The surface this antibody Fv covers, on a eukaryotic glutaredoxin domain-containing protein, is a patch of loops and helices where a tyrosine-rich stretch lies beside an acidic one.

The target's sequence: MGITASRSSGPRATMALSKAQAIVDANPVAIFSKTYCPYCTRVKKLFSQLGAKAKVVELDTEEDGDEIQNALAQMTGQRTVPNVFIGGKSIGGSDSTSALHSQGKLVPQLQAVKAL

The starting Fv: VH: DVQLQESGPSLVKPSQTLSLTCSVTGDLDTGDIWSWIRKFPGNRLEYMGYVFDPEFTDYNPSLKSRISITRDTSKNQYYLDLNSVTTEDTATYYCANIVKGYWGQGTLVTVSA VL: DIVLTQSPATLSVTPGNSVSLSCRASQSVSNLLHWYQQKSHESPRLLIKYGRRLESGIPSRFRGRGRGTRFRLSINSVETEDFGMYFCQQVEGVTRTFGGGTKLEIK

Computed backbone of the complex, before any changes:
């Protein structure tokens, strides 16, 4: 039974992991989000108010969104949205992003990757 | 496998508060959006509002002054309170997770003197 | 507030024929529109998410299309179990408004 379960998830899971990594690598800021999530809205608004460019992926609208979310959990240990990457590195979710901003550390990181 | 069940009174007098409970069984995936929707006589559906993860609620503006949606995560229950009801609040009430497509079977509430 | 207008209000069809139902939004909702079926004495059943994504377990004779302000639900070769009410819902705005519905009935 375990062999069958592993094989049924392999190709889609492998493609989703590759896709998630490609999005993270190609964009100075990547935000994995859901359209109905208020915490995702807060993060997107913060980046917009700072004038920072971000690639936003709305997982609830993507056909492979569940697989991408699983891949993000594998990459970072965080399954929840928002899941925020700066310079290819996970900075966490809404609370982590807000904390970095209040500590004065968010803007320098955005400048370092030329998202500002 | 998720099941939703509404419970509460089927008859409420005008000016009173309509209180309903939604009990959720099966899926314990938290952090989702849980909504109340009602269907009036004549087949009109109205989205009433939602609760999302413990601190966030948002309501249809037409109901905002008299609606409250709350949750008890330890019991997997969601609640609707609608104050100061009139006969125009007579409807079938549903709890739902509209993103995942889970709906309760609905409960008819009649507001009558 | 985003108003959804569904047409026609009633559509009579003989089983085996195909139909198309319309939902028009007062402003763009991008692809954030869902379609539901509700049969007599049942709860609404989600058919299509995000304009065109068919829900698991829904027959392939159902097809959604559209984006922005104009959406259609097609049912190819209507079957007897398809009769009932059909609603669109926008999920772009906070009110998450439903359309007024189209009744699909046997001719």
């Amino acid at each position: 039974m375990g062999i069958t379960a592993s094989r049924s998830s392999g190709p889609r899971a492998t493609m989703a992991l590759s896709k998630a990594q490609a999005i993270v690598d190609a964009n100075p800021v990547a935000i994995f989000s859901k359209t109905y999530c208020p915490y995702c809205t807060r993060v997107k608004k913060l980046f917009s108010q700072l004038g920072a460019k971000a690639k936003v992926v709305e997982l609830d609208t993507e056909e492979d969104g569940d697989e991408i979310q699983n891949a993000l959990a594998q990459m970072t240990g965080q399954r929840t949205v928002p899941n925020v990457f700066i310079g290819g590195k996970s900075i966490g979710g809404s609370d982590s992003t807000s904390a970095l901003h209040s500590q004065g550390k968010l803007v320098p990181q955005l400048q370092a990757v030329k998202a500002l | 496998d998720v099941q939703l069940q509404e419970s509460g009174p089927s008859l409420v007098k005008p000016s009173q508060t309509l209180s309903l409970t939604c009990s959720v069984t099966g899926d314990l995936d938290t952090g989702d959006i849980w909504s109340w929707i009602r269907k009036f006589p004549g087949n009109r559906l109205e989205y009433m509002g939602y609760v999302f993860d413990p601190e966030f609620t948002d309501y249809n503006p037409s109901l905002k002054s008299r609606i409250s949606i709350t949750r008890d995560t330890s019991k997997n229950q969601y609640y609707l309170d609608l104050n100061s009801v009139t006969t125009e609040d007579t409807a079938t009430y549903y709890c739902a997770n509209i993103v995942k497509g889970y709906w309760g079977q609905g409960t008819l509430v009649t507001v009558s003197a | 507030d985003i108003v959804l207008t569904q047409s026609p209000a009633t559509l009579s069809v003989t089983p085996g024929n195909s139909v198309s139902l319309s939902c028009r939004a007062s402003q763009s909702v991008s692809n954030l529109l869902h379609w539901y079926q509700q049969k007599s004495h049942e709860s609404p059943r989600l058919l299509i998410k995000y304009g065109r994504r068919l829900e698991s377990g829904i027959p392939s004779r159902f097809r959604g299309r559209g984006r922005g302000t104009r959406f259609r639900l097609s049912i190819n070769s209507v079957e007897t179990e398809d009769f009932g009410m059909y609603f669109c819902q926008q999920v772009e705005g906070v009110t998450r408004t439903f359309g007024g519905g189209t009744k699909l009935e046997i001719k």

Every structure here is a computed model, and calculation rather than measurement decides whether a swap helps, hurts or makes no difference. Binder residues carry H: or L: for the heavy or light chain, target residues have no prefix, and numbering is sequential along each chain.

At the start, the heavy chain covers the target's Y36, C37, P38 and Y39, while the light chain meets D60, T61 and E62. Each variant is built on, and compared with, the baseline: the best design so far.

## L:L32K and L:R53Y

What if L:L32 in CDR-L1, which grazes T35 and T61, becomes lysine, while L:R53 in CDR-L2, which hydrogen-bonds to the backbone of D60 and E62, becomes tyrosine?

The variant ranks far lower, and no reliable binding pose emerges. Losing arginine's hydrogen bonds is a plausible cause, though the lysine may share the blame.

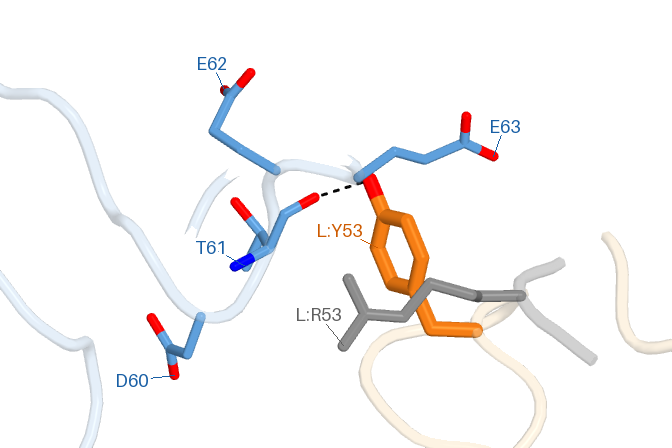
L:R53Y near D60, T61, E62 and E63, with the old side chain gray, the new one orange and target residues blue. Throughout, dashed lines are the polar contacts of just the one model drawn; the text counts only contacts that most of the models share.

## H:D32V and L:L32M

H:D32 in CDR-H1 has no lasting contact with the target, and L:L32 only brushes it. How do valine and methionine fare in their places?

The calculation disfavors the pair and cannot place the binder with confidence. Such sparse original contacts do little to explain why.

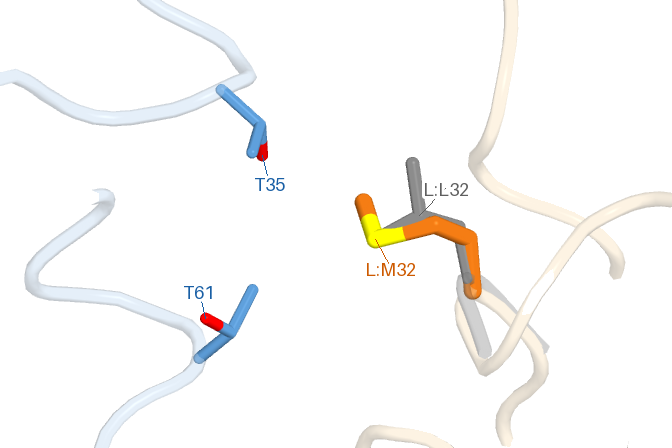
L:L32M beside T35 and T61.

## H:F56Y and L:Y50E

H:F56 in CDR-H2 rests on P38, while L:Y50 in CDR-L2 lies against D60 and T61 and hydrogen-bonds to D60. What happens when they become tyrosine and glutamate?

This is expected to be a much weaker binder, and its pose is uncertain. Glutamate is the likelier cause, since it replaces a ring with a negative charge beside acidic D60, but the swaps are not separated.

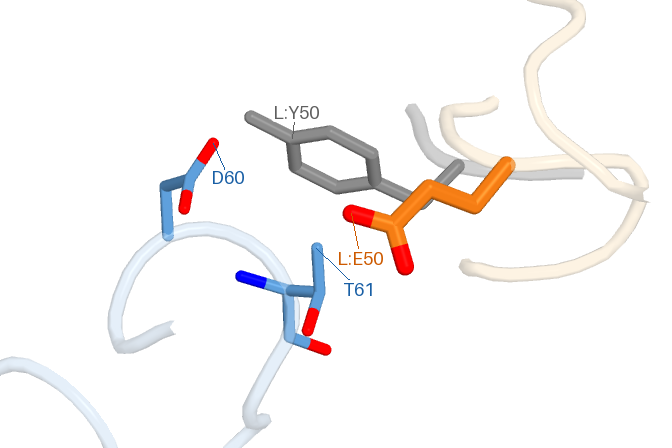
L:Y50E near D60 and T61, with the variant overlaid on the baseline's pose.

## H:D29E and H:I33L

In CDR-H1, H:D29 makes no steady contact and H:I33 sits against Y36. Do conservative swaps to glutamate and leucine matter?

They do: the variant ranks higher, and both enter the baseline. H:E29 still has no steady partner, and H:L33 still meets Y36. Leucine's different branching may suit the ring better, although the contacts cannot say which swap helps.

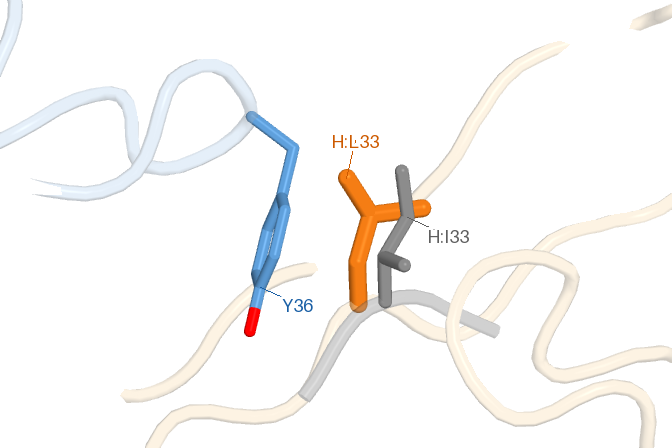
H:I33L next to Y36.

## H:G31Q and H:F52Y

H:G31 in CDR-H1 just reaches Y36, and H:F52 in CDR-H2 spans Y36 through Y39. What comes of giving the first a glutamine side chain and the second a hydroxyl?

The calculation favors this variant, which becomes the baseline. H:Q31 leans on T80 and hydrogen-bonds to the backbone of V81, H:Y52 keeps the same neighbors, and L:Y50 gains a hydrogen bond to the backbone of D60. Glutamine's reach to another target loop is an attractive explanation, but neither swap is tested alone.

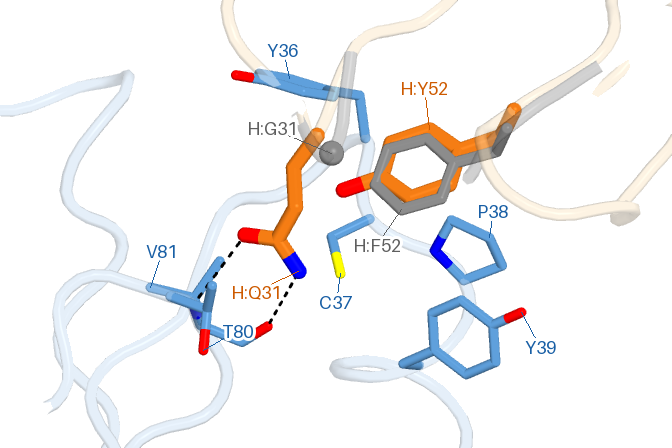
H:F52Y and H:G31Q with Y36, C37, P38, Y39, T80 and V81.

## L:R53D

L:R53 hydrogen-bonds to the backbone of D60 and E62. What does reversing its charge do?

Aspartate ranks lower. The hydrogen bonds vanish, leaving a glancing contact with T61. A short, negative side chain probably suits this acidic stretch poorly, and it cannot donate hydrogen bonds as arginine does.

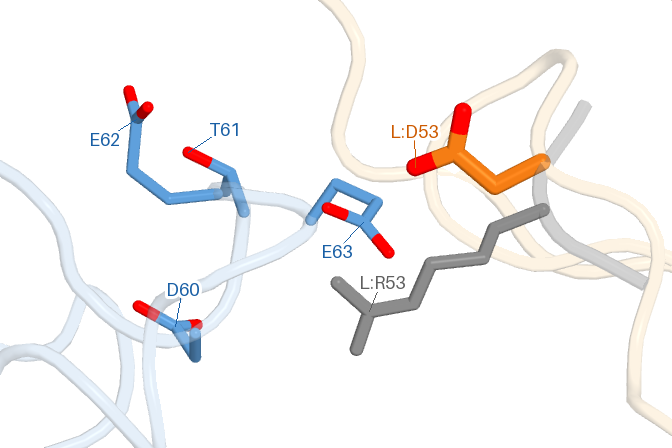
L:R53D alongside D60, T61, E62 and E63.

## H:V99P

H:V99 in CDR-H3 presses against Y36. How does proline compare?

It is expected to make a stronger binder and joins the baseline. H:P99 contacts the same tyrosine, so the gain may come from fit or rigidity: proline stacks well on aromatic rings and restricts a loop's motion.

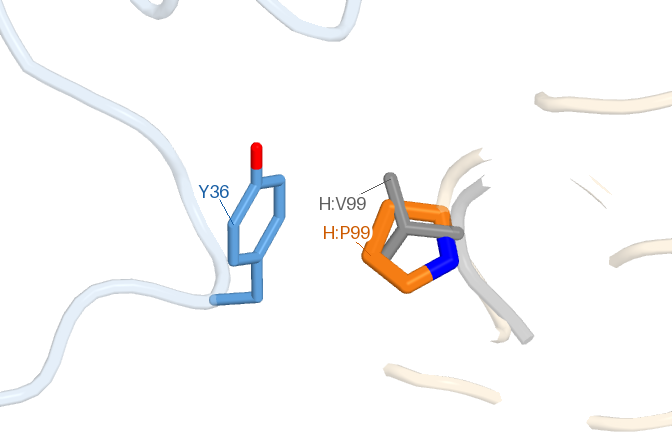
H:V99P beside Y36.

## H:I98V and L:R96Y

H:I98 in CDR-H3 has no steady target contact, and L:R96 in CDR-L3 skims Y36. What follows from trimming one to valine and making the other tyrosine?

The pair is disfavored by the calculation. H:V98 stays off the target and L:Y96 only skims Y36, while H:E29 gains a salt bridge with R79. These contacts do not account for the drop.

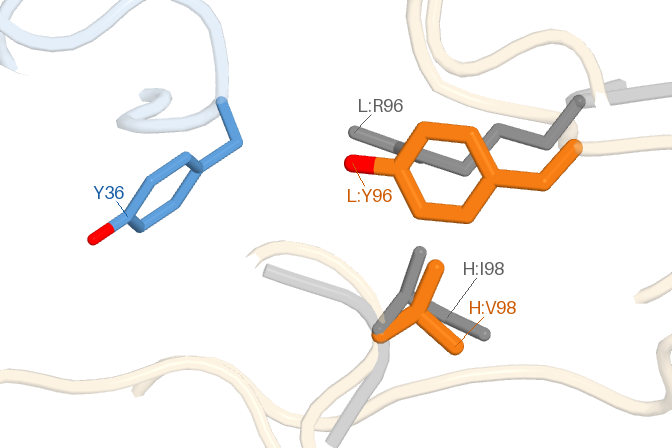
L:R96Y and H:I98V with Y36.

## L:Y50L and L:R53Q

In the current baseline, L:Y50 holds D60 and T61, while L:R53 hydrogen-bonds to the backbone of T61 and E62 and rests on E63. What do leucine and glutamine do here?

Together they rank lower. L:L50 sits against T61 and L:Q53 hardly reaches it. Both positions lose their hydrogen bonds, which, along with the lost positive charge, probably explains the result.

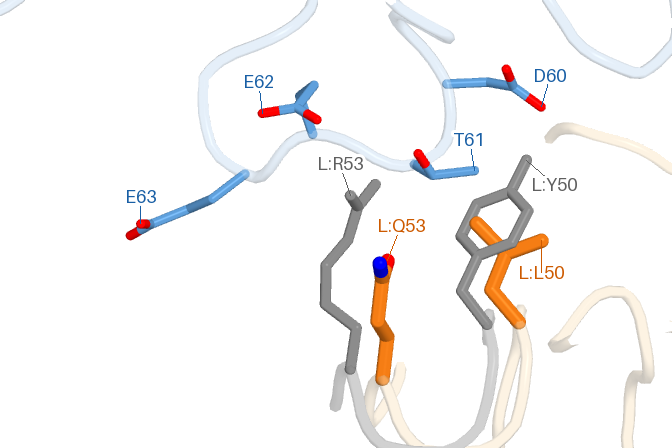
L:Y50L and L:R53Q near D60, T61, E62 and E63.

## H:P54H and L:N31K

H:P54 in CDR-H2 lies against Y39, and L:N31 in CDR-L1 lightly touches T61. What changes with histidine and lysine?

The ranking is about level, and the baseline stays. H:H54 lets go of Y39, but H:Q31 now touches that tyrosine, and H:D53 and H:E55 hydrogen-bond to it. L:K31 settles against T61, while L:R53 loses its bond to the T61 backbone. Gains and losses may simply cancel.

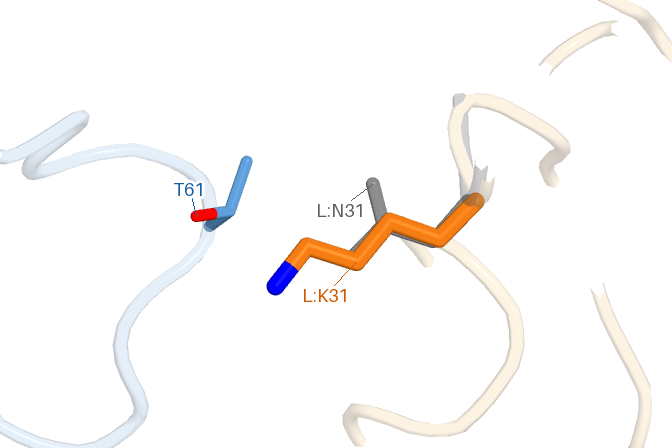
L:N31K next to T61.

## L:Y50L

What if L:Y50, which covers D60 and T61 and hydrogen-bonds to D60, becomes leucine with L:R53 left in place?

A weaker binder is expected. Leucine keeps the T61 contact but loses D60 entirely. This suggests that hydrophobic bulk is not enough, and that tyrosine's reach and hydroxyl matter.

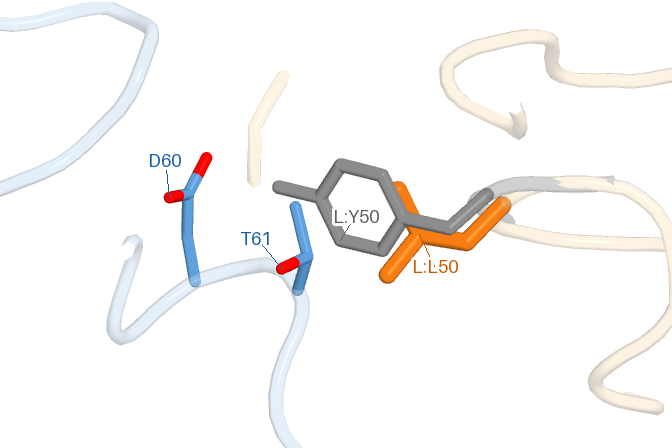
L:Y50L beside D60 and T61.

## L:L32G

By now L:L32 rests against T35. What is the effect of removing its side chain?

The calculation disfavors glycine, which makes no steady contact. Elsewhere H:E29 forms a salt bridge with R79, and H:E55 forms one with R42 and touches Y39. These apparently do not make up for the lost packing, or perhaps for a looser CDR-L1.

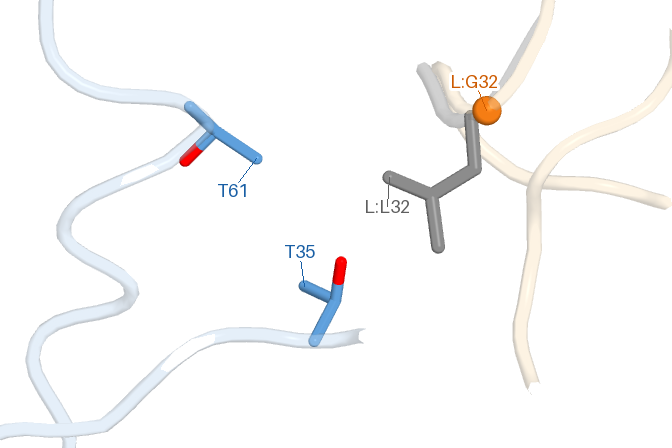
L:L32G near T35 and T61.

## H:Y52E and L:Y50I

H:Y52 covers Y36 through Y39, and L:Y50 engages D60 and T61. How does the design respond to glutamate at the first and isoleucine at the second?

It ranks far below the baseline, with no dependable pose. Each chain loses an interface ring, which probably undermines both main patches at once, though the cost cannot be divided between them.

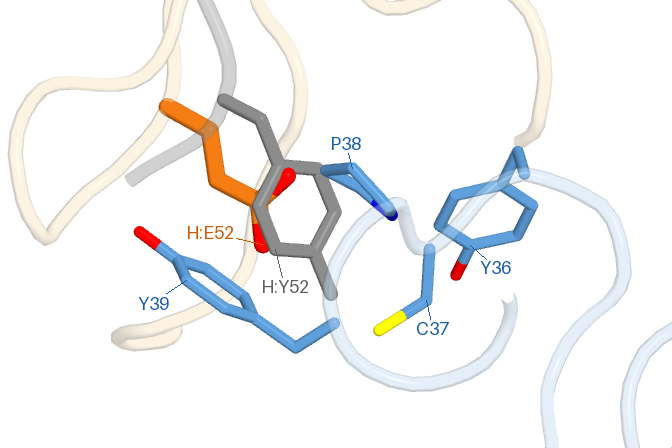
H:Y52E with Y36, C37, P38 and Y39, the variant overlaid on the baseline's pose.

## H:T30E, H:Y52F and L:E55H

Neither H:T30 in CDR-H1 nor L:E55 in CDR-L2 contacts the target steadily, whereas H:Y52 lies across Y36 through Y39. What if the first two become glutamate and histidine, and the tyrosine returns to phenylalanine?

The variant ranks higher, and all three swaps are kept. H:E30 now reaches T80, H:F52 covers the same stretch, and L:H55 remains off the target. The added contact may help, as may removing a negative charge from the loop facing the acidic stretch, but no swap can be credited alone.

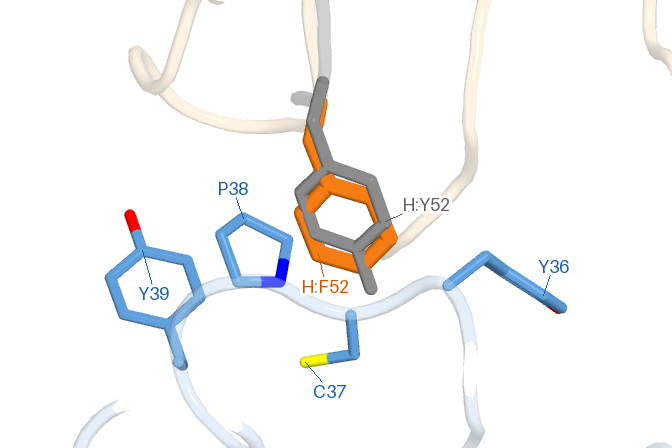
H:Y52F against Y36, C37, P38 and Y39.

## L:E92Y

L:E92 in CDR-L3 has no regular partner on the target. Does tyrosine make a difference?

The variant ranks about the same and is not carried forward. L:Y92 finds no partner either, so the position probably lies outside the interface.

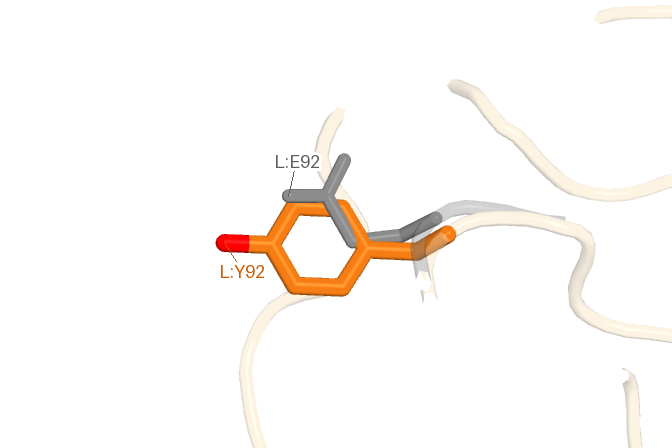
L:E92Y, with no target residue close enough to draw.

## The best design and what the target wants

The best design carries H:D29E, H:T30E, H:G31Q, H:I33L, H:V99P and L:E55H. It ranks far higher than the start, and its interface is predicted with confidence.

Its sequence: VH: DVQLQESGPSLVKPSQTLSLTCSVTGDLEEQDLWSWIRKFPGNRLEYMGYVFDPEFTDYNPSLKSRISITRDTSKNQYYLDLNSVTTEDTATYYCANIPKGYWGQGTLVTVSA VL: DIVLTQSPATLSVTPGNSVSLSCRASQSVSNLLHWYQQKSHESPRLLIKYGRRLHSGIPSRFRGRGRGTRFRLSINSVETEDFGMYFCQQVEGVTRTFGGGTKLEIK

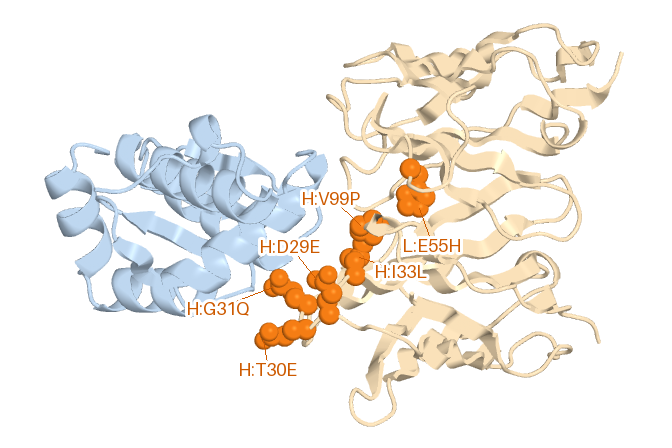
The final complex, with the target pale blue, the binder pale orange and side chains that differ from the start as orange spheres.

The predictions favor an aromatic ring at H:52 across Y36 through Y39, with both phenylalanine and tyrosine appearing in improved variants. Nonpolar neighbors complete that patch: H:L33 and H:P99 on Y36, H:P54 on Y39, and H:F56 on P38 and Y39. At the edge, the favored designs have longer polar side chains, with H:E30 on T80 and H:Q31 reaching both T80 and the backbone of V81. Of the retained swaps, only H:V99P is shown to help by itself.

Along the acidic stretch, the calculation prefers hydrogen-bond donors with reach, namely tyrosine at L:50 and positively charged arginine at L:53, with leucine at L:32 covering nearby T35. It argues against acidic residues at L:50 or L:53, aliphatic replacements for L:Y50, and glycine at L:32. Glutamate at H:52 also looks risky, though, like glutamate at L:50, it appears only alongside another swap.